Side-chain swaps in a minibinder against a CdiI immunity protein

The target was a CdiI immunity protein domain-containing protein from Pseudomonadota, and the sequence used may represent a single domain of it.

Target sequence: MSYRDALNEAIQHWSSDSIEDEWFFEKFRDDAIGKMSPSEAFCFISETVEFLIMEDDESTACEILQTIINLAGKSQTTEVPNALVDNRKVIESQFGQRGEYSKGKLAELFRYYRIS

Starting binder, a helical design of 94 residues: SALEELKKELIEILEEAIEEFKEQLEEAGGTNATIIKIISLLEERLEEVKQEEDYALVREIFIKIKFALRKYRRVANKIVAQAKEDIRQGRSPQ

The predicted pose of the binder on its target:
Amino acid sequence: MSYRDALNEAIQHWSSDSIEDEWFFEKFRDDAIGKMSPSEAFCFISETVEFLIMEDDESTACEILQTIINLAGKSQTTEVPNALVDNRKVIESQFGQRGEYSKGKLAELFRYYRIS
Amino acid sequence: SALEELKKELIEILEEAIEEFKEQLEEAGGTNATIIKIISLLEERLEEVKQEEDYALVREIFIKIKFALRKYRRVANKIVAQAKEDIRQGRSPQ
């Protein structure tokens, strides 16, 4: 199963009325990202940003953002992926209307990449 | 300490939520498997929080629980609403 398909399944499951413990998405990240090489992790950030910018639900969007943070760490580089540069304003607008935890998580990602 | 204050607040939130879901379980007829699962997950987390000493982990649990409770309440409210309608129509709630 491709990373994109696995991520989509995790998002669909998280968004459904199915009851899972609050660590479901963390377990997905540990399994999916733990297998990756650094170069794979860097490449998959772009696909993950595509899911982030389309996600309306704050909880789900925070889980997708955390997935990007984990991929960024796994990639072992601070080179900013083009998808993040290209979608910066959309992401800032989405998270500007969300709670302080969500904004703090976006600030964490931007700090990693030195985005002011 | 900041750890003790955070744990106290999280324990109170969990205990209040568990009591709310137990009330909703009774309103739904007492046997709904989904509400029972919600209660079980929260009771397990409550016991883990009581024993946890890592401030960063407790803080992460706190945030995760706040998001999870939004979903659990939405799902339980649907179940209770359906159960009340079933009773009004003379059907057995699930």
């Amino acid at each position: 199963m491709s990373y994109r398909d696995a991520l989509n399944e995790a998002i669909q499951h998280w968004s459904s009325d199915s009851i899972e413990d609050e660590w479901f998405f963390e377990k997905f990240r540990d399994d999916a990202i733990g297998k990756m090489s650094p170069s794979e992790a860097f490449c998959f950030i772009s696909e993950t940003v595509e899911f982030l910018i389309m996600e309306d639900d704050e909880s789900t969007a925070c889980e997708i953002l955390q997935t990007i943070i984990n991929l960024a760490g796994k990639s072992q580089t601070t080179e900013v992926p083009n998808a993040l540069v290209d979608n910066r304003k959309v992401i800032e607008s989405q998270f500007g209307q969300r709670g302080e935890y969500s904004k703090g998580k976006l600030a964490e990602l931007f700090r990693y990449y030195r985005i002011s | 300490s900041a750890l003790e204050e955070l744990k106290k607040e999280l324990i109170e939130i969990l205990e209040e939520a568990i009591e709310e879901f137990k009330e909703q379980l009774e309103e739904a007829g007492g046997t709904n498997a989904t509400i029972i699962k919600i209660i079980s997950l929260l009771e397990e987390r409550l016991e883990e929080v009581k024993q946890e000493e890592d401030y960063a982990l407790v803080r992460e649990i706190f945030i995760k629980i706040k998001f999870a409770l939004r979903k659990y309440r939405r799902v339980a409210n649907k179940i209770v609403a359906q159960a009340k309608e079933d009773i009004r129509q003379g059907r057995s709630p699930q």

The site centred on an acidic target loop running from S16 to W23, with nonpolar footholds at I19 and W23. Neighbouring target helices contributed W14, E58, S59, E63 and Y101, among others. The binder faced this surface with helices 2 and 3.

All structures and binding outcomes here were computed predictions, not measurements. Each variant was made from the best design so far, called the template, and compared with it. Swaps were always in the binder, and target residues are identified as such.

1. The first variant combined L6→A and K8→E in helix 1 with L57→I and R59→K in helix 3. L57 grazed target W23, and the others made no lasting contact. With these swaps present, the binder's hold was predicted to tighten, and the variant became the template. None of the new residues engaged the target steadily, and binder I61 lost its packing against target W23, so the contacts did not explain the gain.

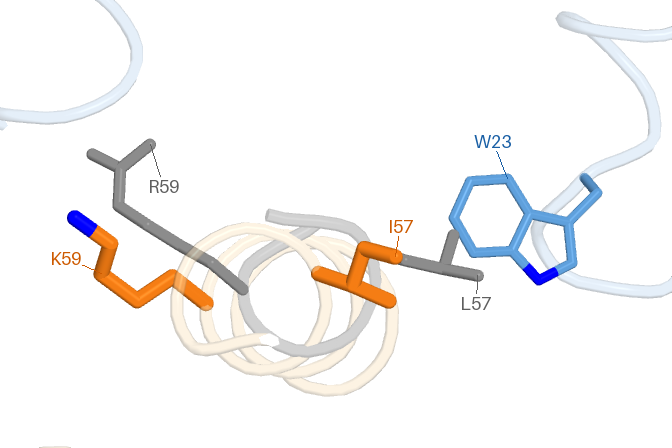
L57→I and R59→K with target W23, showing old side chains in gray, new ones in orange and the target in blue. Only one of the repeated predictions is pictured each time, with dashes for its possible hydrogen bonds; a bond that most other predictions lack is treated as absent in the text.

2. L41→I changed a helix 2 residue that rested against target D21, and I65→M changed a helix 3 residue that only brushed target E22. After these swaps, the binder was expected to bind more tightly, and both were carried forward. I41 kept the contact with target D21, while M65 now packed against target E22. Methionine's longer, flexible chain may have reached where isoleucine could not, although neither swap was tested alone.

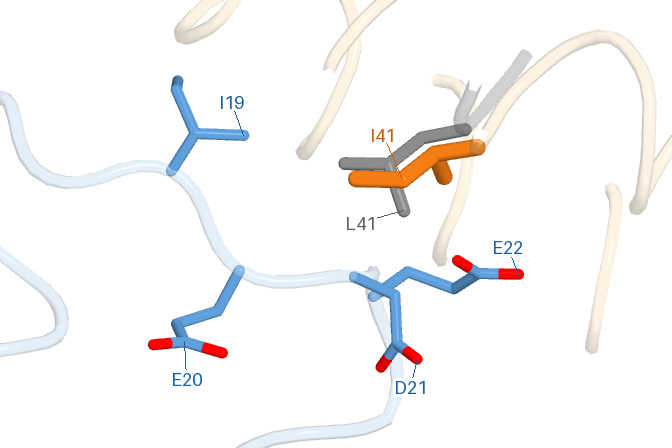
L41→I beside target I19, E20, D21 and E22.

3. Helix 3 received I61→L, M65→H, A68→Y and R74→Y. In the template, I61 again lay against target W23, M65 packed against target E22, A68 skimmed that same glutamate, and R74 formed a salt bridge with target D17. Under this variant, the modelled interaction was strongly disfavoured, and the template stayed. Y68 packed against target W14, E22 and Y101 and hydrogen-bonded to target E63, but L61, H65 and Y74 had no steady partners. Binder R45 stopped packing against target E22, and binder K71 shifted its packing from target D17 to W14. The tyrosine's new contacts apparently did not make up for the losses around it.

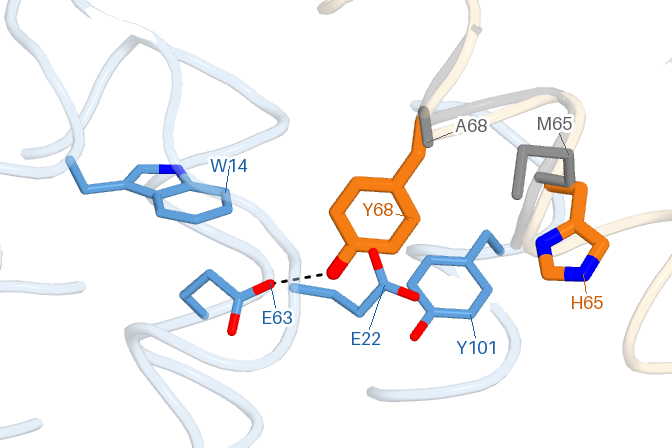
A68→Y and M65→H with target W14, E22, E63 and Y101, the old binder laid onto the new pose.

4. In helix 2, I41→L restored the leucine beside target D21, and R45→K replaced an arginine that packed against and salt-bridged target E22. The sequence containing both was predicted to bind more loosely and was set aside. L41 and K45 kept the same contacts as their predecessors, leaving no obvious cause. Arginine's broad, flat charged group may suit this acidic patch better than lysine's compact one, but the two swaps were not separated.

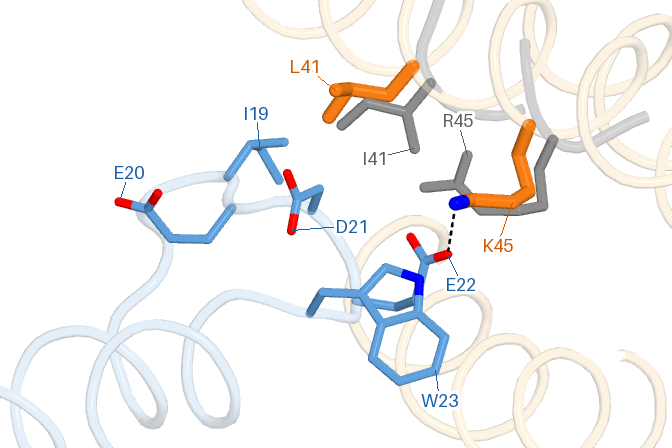
I41→L and R45→K alongside the target loop from I19 to W23.

5. R45→E reversed the charge facing target E22. With it came Y72→F, where the tyrosine touched target I19 and hydrogen-bonded to the backbone of target E20, and V75→I, where the valine touched target D17 and I19. In this variant, predicted recognition was far poorer than in the template, which was retained. E45 gained a hydrogen bond to target W23 but put a negative charge next to target E22. F72 and I75 preserved the packing from helix 3, though F72, lacking a hydroxyl, lost the backbone bond. Charge repulsion and the missing bond were both plausible costs.

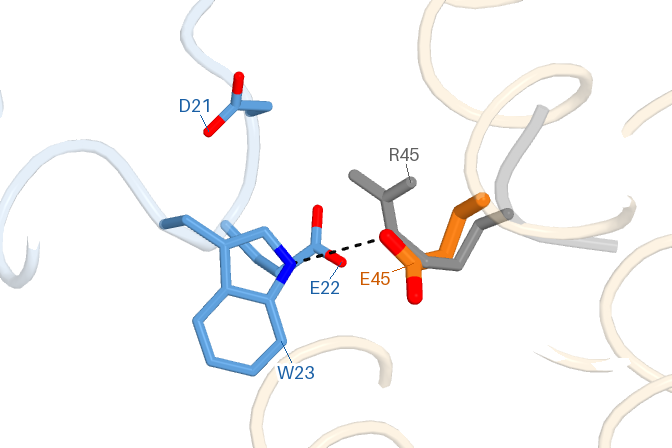
R45→E with target D21, E22 and W23.

6. T34→I and R45→K in helix 2 accompanied E60→N in helix 3. T34 had touched target I19, R45 had paired with target E22, and E60 had leaned on target W23 near the like charge of target E26. Applied to the template, these swaps heavily disfavoured predicted binding and were dropped. The binder could not be placed reliably, so no new contacts could be read. Any relief from removing the acid at position 60 was apparently outweighed.

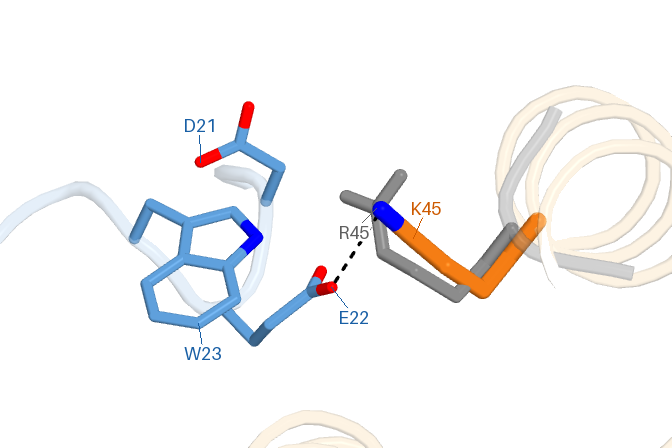
R45→K with target D21, E22 and W23.

7. Y72→T and R74→N shortened two helix 3 side chains. Y72 had contacted target I19 and the backbone of target E20, while R74 had bridged to target D17. With both swaps present, the binder's hold was predicted to loosen greatly, and the template stood. No trustworthy arrangement of the complex emerged. Threonine probably could not carry its hydroxyl as far as tyrosine did, and neutral asparagine offered no charge for a salt bridge.

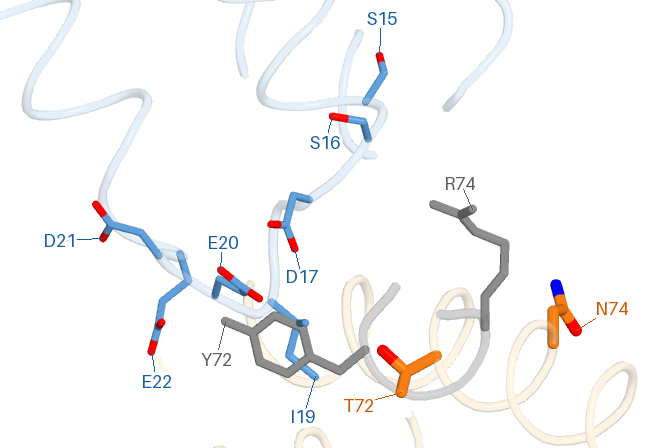
Y72→T and R74→N near target loop residues including D17, I19 and E20.

8. E60→M, F67→H, K71→Q and K78→Y ran along helix 3. E60 had touched target W23, F67 had nestled against target E58, S59 and Y101, and K78 had paired with target D17. K71 had also touched that aspartate while hydrogen-bonding to the backbone of target W14, S16 and S18. Under this variant, interaction was computed to be much less favourable, so nothing was kept. The binding geometry was uncertain. A lysine's charged tip suits a cluster of backbone carbonyls, and its loss at position 71 was one of several possible causes.

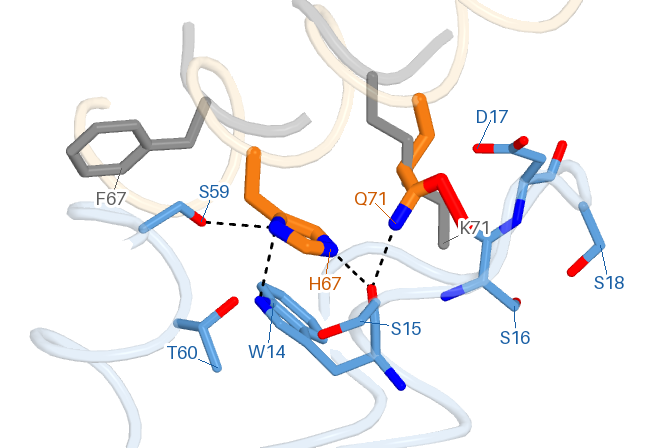
K71→Q and F67→H with target residues including W14, S16, S18 and S59.

9. A33→P in helix 2 joined K64→G, A81→R and I87→R in helix 3. Only K64 had engaged the target, lying along its E22 and W23 and salt-bridging its E63, despite the nearby positive charge of target R29. The sequence containing these swaps bound far more loosely in the prediction and was discarded. G64 scarcely reached target E22, and the other new residues made no steady contact. Losing lysine's packing and charge was a likely cost, though glycine and proline can also destabilise helices.

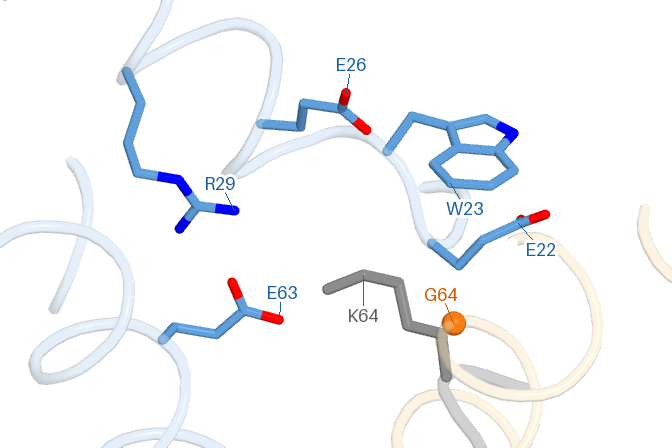
K64→G with target E22, W23, E26, R29 and E63.

10. K37→M in helix 2 came with F67→Y, K71→H and V75→Y in helix 3. K37 had packed against target I19 and hydrogen-bonded to its backbone. F67 had met target E58, S59 and Y101, K71 had held the backbone around target S16, and V75 had covered target D17 and I19. In this variant, modelled recognition fell far below that of the template, which remained in place. No dependable pose was found. Methionine could not donate lysine's hydrogen bond, and the larger rings may have crowded the site.

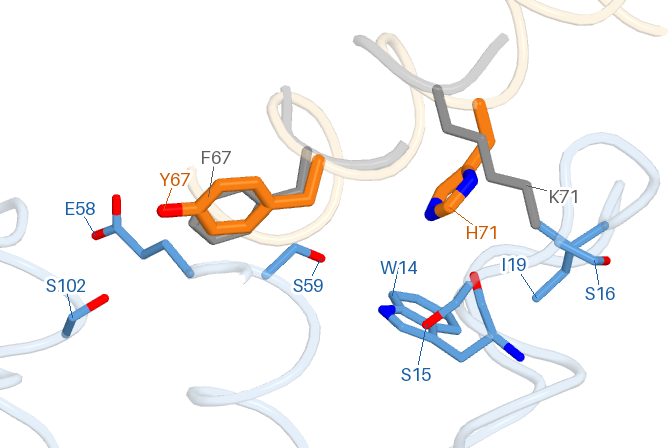
K71→H and F67→Y with target residues including W14, S16, I19, E58 and S59.

11. K71→Y and Y72→R altered the helix 3 neighbours that hydrogen-bonded to the target backbone, the lysine at target W14, S16 and S18 and the tyrosine at target E20. Applied to the template, the pair was predicted to disfavour binding severely and was not adopted. The complex was too uncertain to show contacts. Since the binder still offered a positive charge and an aromatic ring here, their exact placement and shape probably mattered.

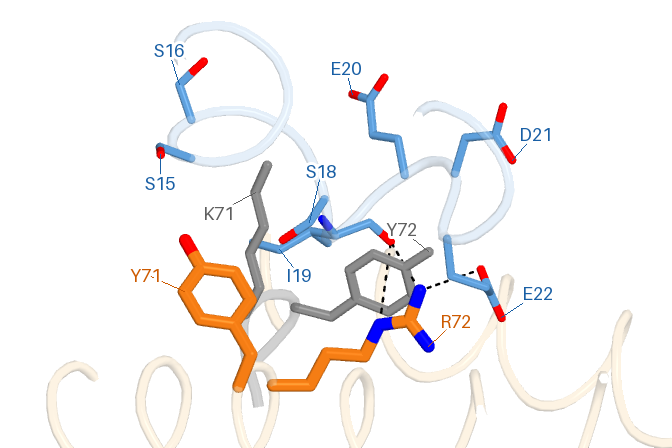
K71→Y and Y72→R near target residues including S16, S18, I19 and E20.

12. I41→N, F67→Y and Y72→H changed residues in helices 2 and 3. I41 had rested on target D21, F67 on target E58, S59 and Y101, and Y72 on target I19 while bonding to the target E20 backbone. With these swaps present, the binder's hold was expected to slacken sharply, and the template was unchanged. The binder's position could not be settled. More polar side chains may have weakened the packing, and histidine may have been too short to replace tyrosine's hydrogen bond.

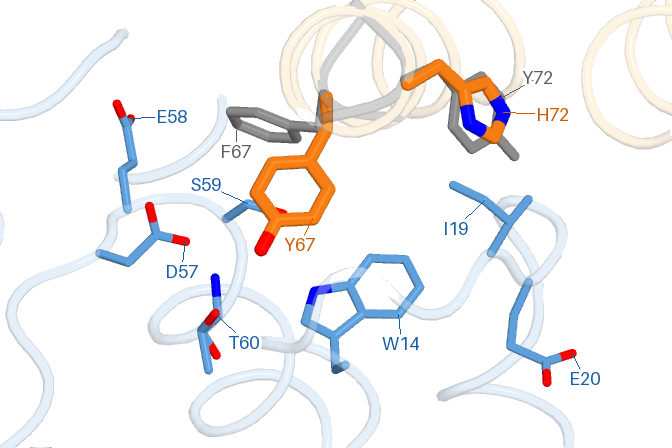
Y72→H and F67→Y with target residues including I19, E20, E58 and S59, the variant laid onto the earlier design's pose.

13. Q24→M, I41→L and I61→A placed one swap in each helix. Q24 had no steady target partner, I41 touched target D21, and I61 touched target W23. After these swaps, the binder was predicted to bind more tightly, making this the new template. L41 and A61 kept those contacts, and binder R45 gained a salt bridge to target D21. The smaller alanine may have let the surfaces settle differently, though no swap was isolated. I41→L had now appeared in both a loss and a gain, suggesting that its companions mattered more.

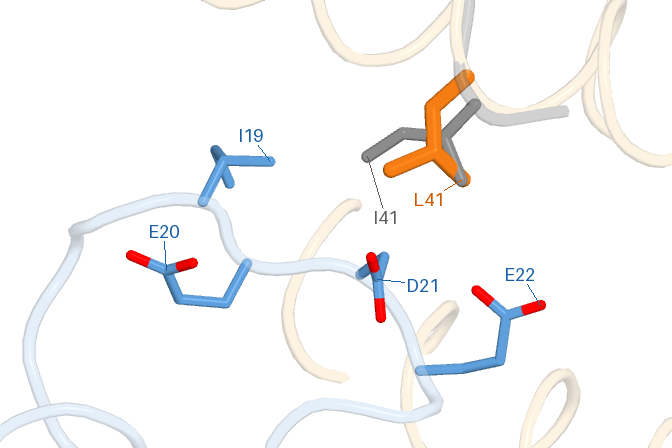
I41→L beside target I19, E20, D21 and E22.

14. In helix 3, K64→A trimmed the lysine that lay along target E22 and W23 and paired with target E63. F67→Y added a hydroxyl to the ring facing target E58, S59 and Y101. Under this variant, the predicted interaction was strongly disfavoured, and neither swap was kept. A64 still packed against target E22 and W23 but lacked the salt bridge, while Y67 traded target E58 for target C62. Either the missing charge or the altered fit of the ring could have been responsible.

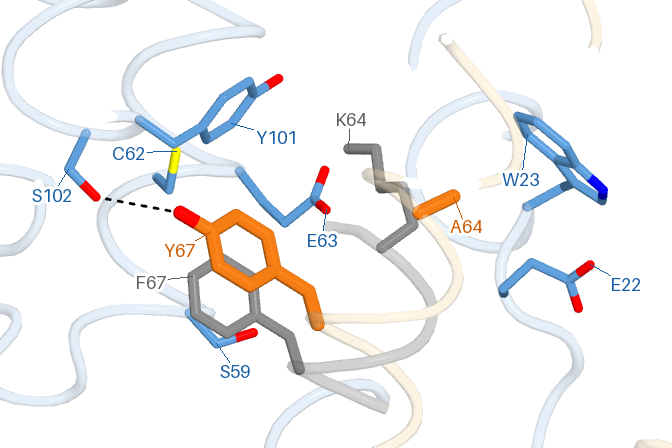
F67→Y and K64→A with target residues including E22, W23, S59, C62, E63 and Y101.

15. A61→I, F62→L and R70→P all fell in helix 3. A61 had touched target W23, F62 had no lasting contact, and R70 only brushed target E58 in this template. The sequence containing them was computed to bind more loosely and was passed over. I61 still met target W23, L62 and P70 had no steady partners, and binder R45 lost its bridge to target D21. That loss fitted the idea that a small residue at position 61 helped the bridge form, although proline may also have distorted the helix.

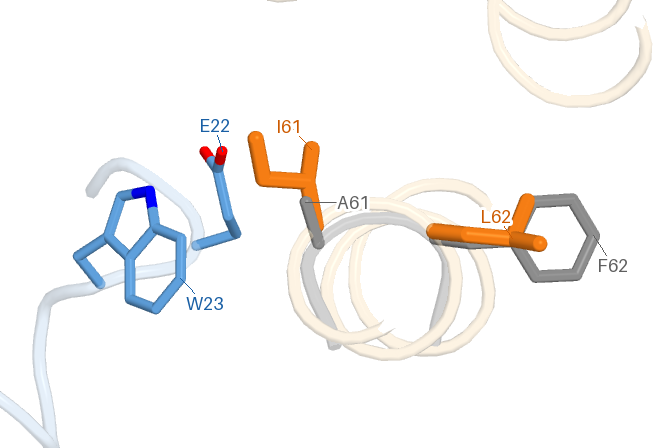
A61→I and F62→L with target E22 and W23.

16. I63→F and K64→N changed adjacent helix 3 residues. Binder I63 had packed against target Y101, and K64 had engaged target E22, W23 and E63. In this variant, recognition was predicted to be far poorer than in the template, which was kept. F63 made no steady contact, and N64 retained only the packing against target E22. The larger ring apparently did not fit where isoleucine had, and asparagine lacked both the reach and the charge of lysine.

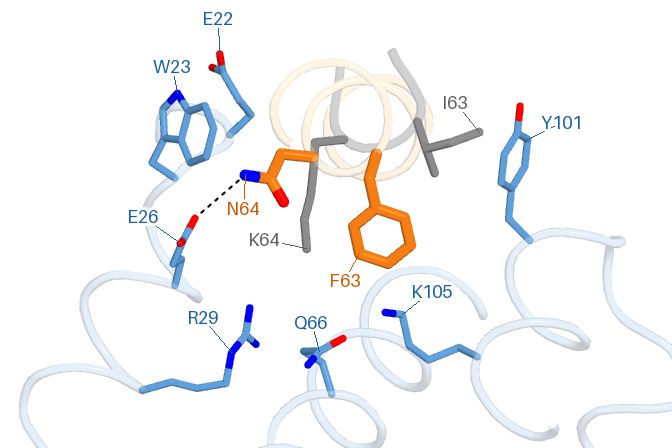
K64→N and I63→F with target residues including E22, W23 and Y101.

17. Q51→E in helix 2 was combined with F62→A and A81→P in helix 3. None of the old residues had a steady contact with the target. Applied to the template, these swaps favoured predicted binding and were carried forward. The new residues made no lasting contact either, so the interface offered no explanation. An indirect effect on the binder's shape was possible.

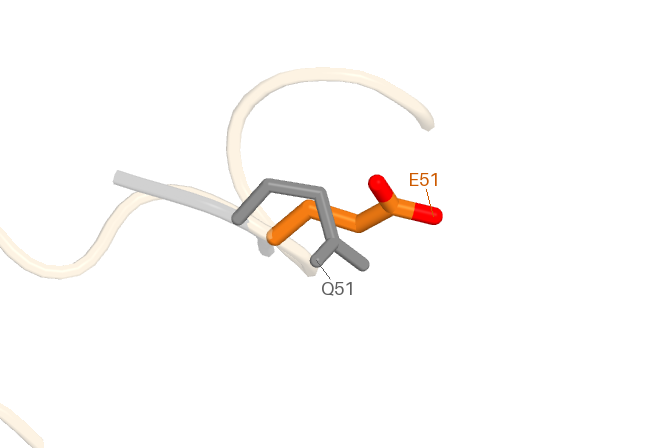
Q51→E, with no target residue close enough to be drawn.

Variant 17 was the best design overall. Its predicted binding was far better than that of the starting binder, and its interface was modelled with confidence. It carried L6→A, K8→E, Q24→M, Q51→E, L57→I, R59→K, I61→A, F62→A, I65→M and A81→P, with position 41 back at leucine.

Final sequence: SALEEAKEELIEILEEAIEEFKEMLEEAGGTNATIIKIISLLEERLEEVKEEEDYAIVKEAAIKMKFALRKYRRVANKIVPQAKEDIRQGRSPQ

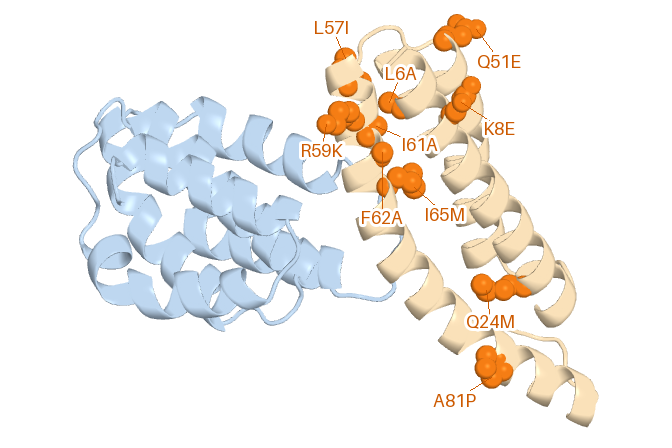
The whole final complex, with the target in pale blue, the binder in pale orange and the side chains that differ from the start as orange spheres.

Because the swaps came in groups, the preferences at individual positions remained inferences. The predictions favoured a binder that met this acidic site with long, positive side chains: R45 against target D21 and E22, K64 against target E63, R70 against target E58 and K78 against target D17. They also favoured keeping K37, K71 and Y72 as hydrogen-bond donors to the target backbone in and beside the loop.

Close packing surrounded these polar contacts. Binder T34, I38 and V75 gathered around target I19, while binder I63 and F67 covered target Y101. The predicted gains left this core intact and came with changes away from the interface or modest ones within it: leucine or isoleucine at position 41, a small alanine at 61 beside target W23, and a flexible methionine at 65 against target E22.

The predictions went against every variant that replaced R45, even with lysine, shortened K64, or altered F67, K71 or Y72. They also suggested avoiding an added acid opposite target E22, and bulky additions that won new contacts while established ones were lost.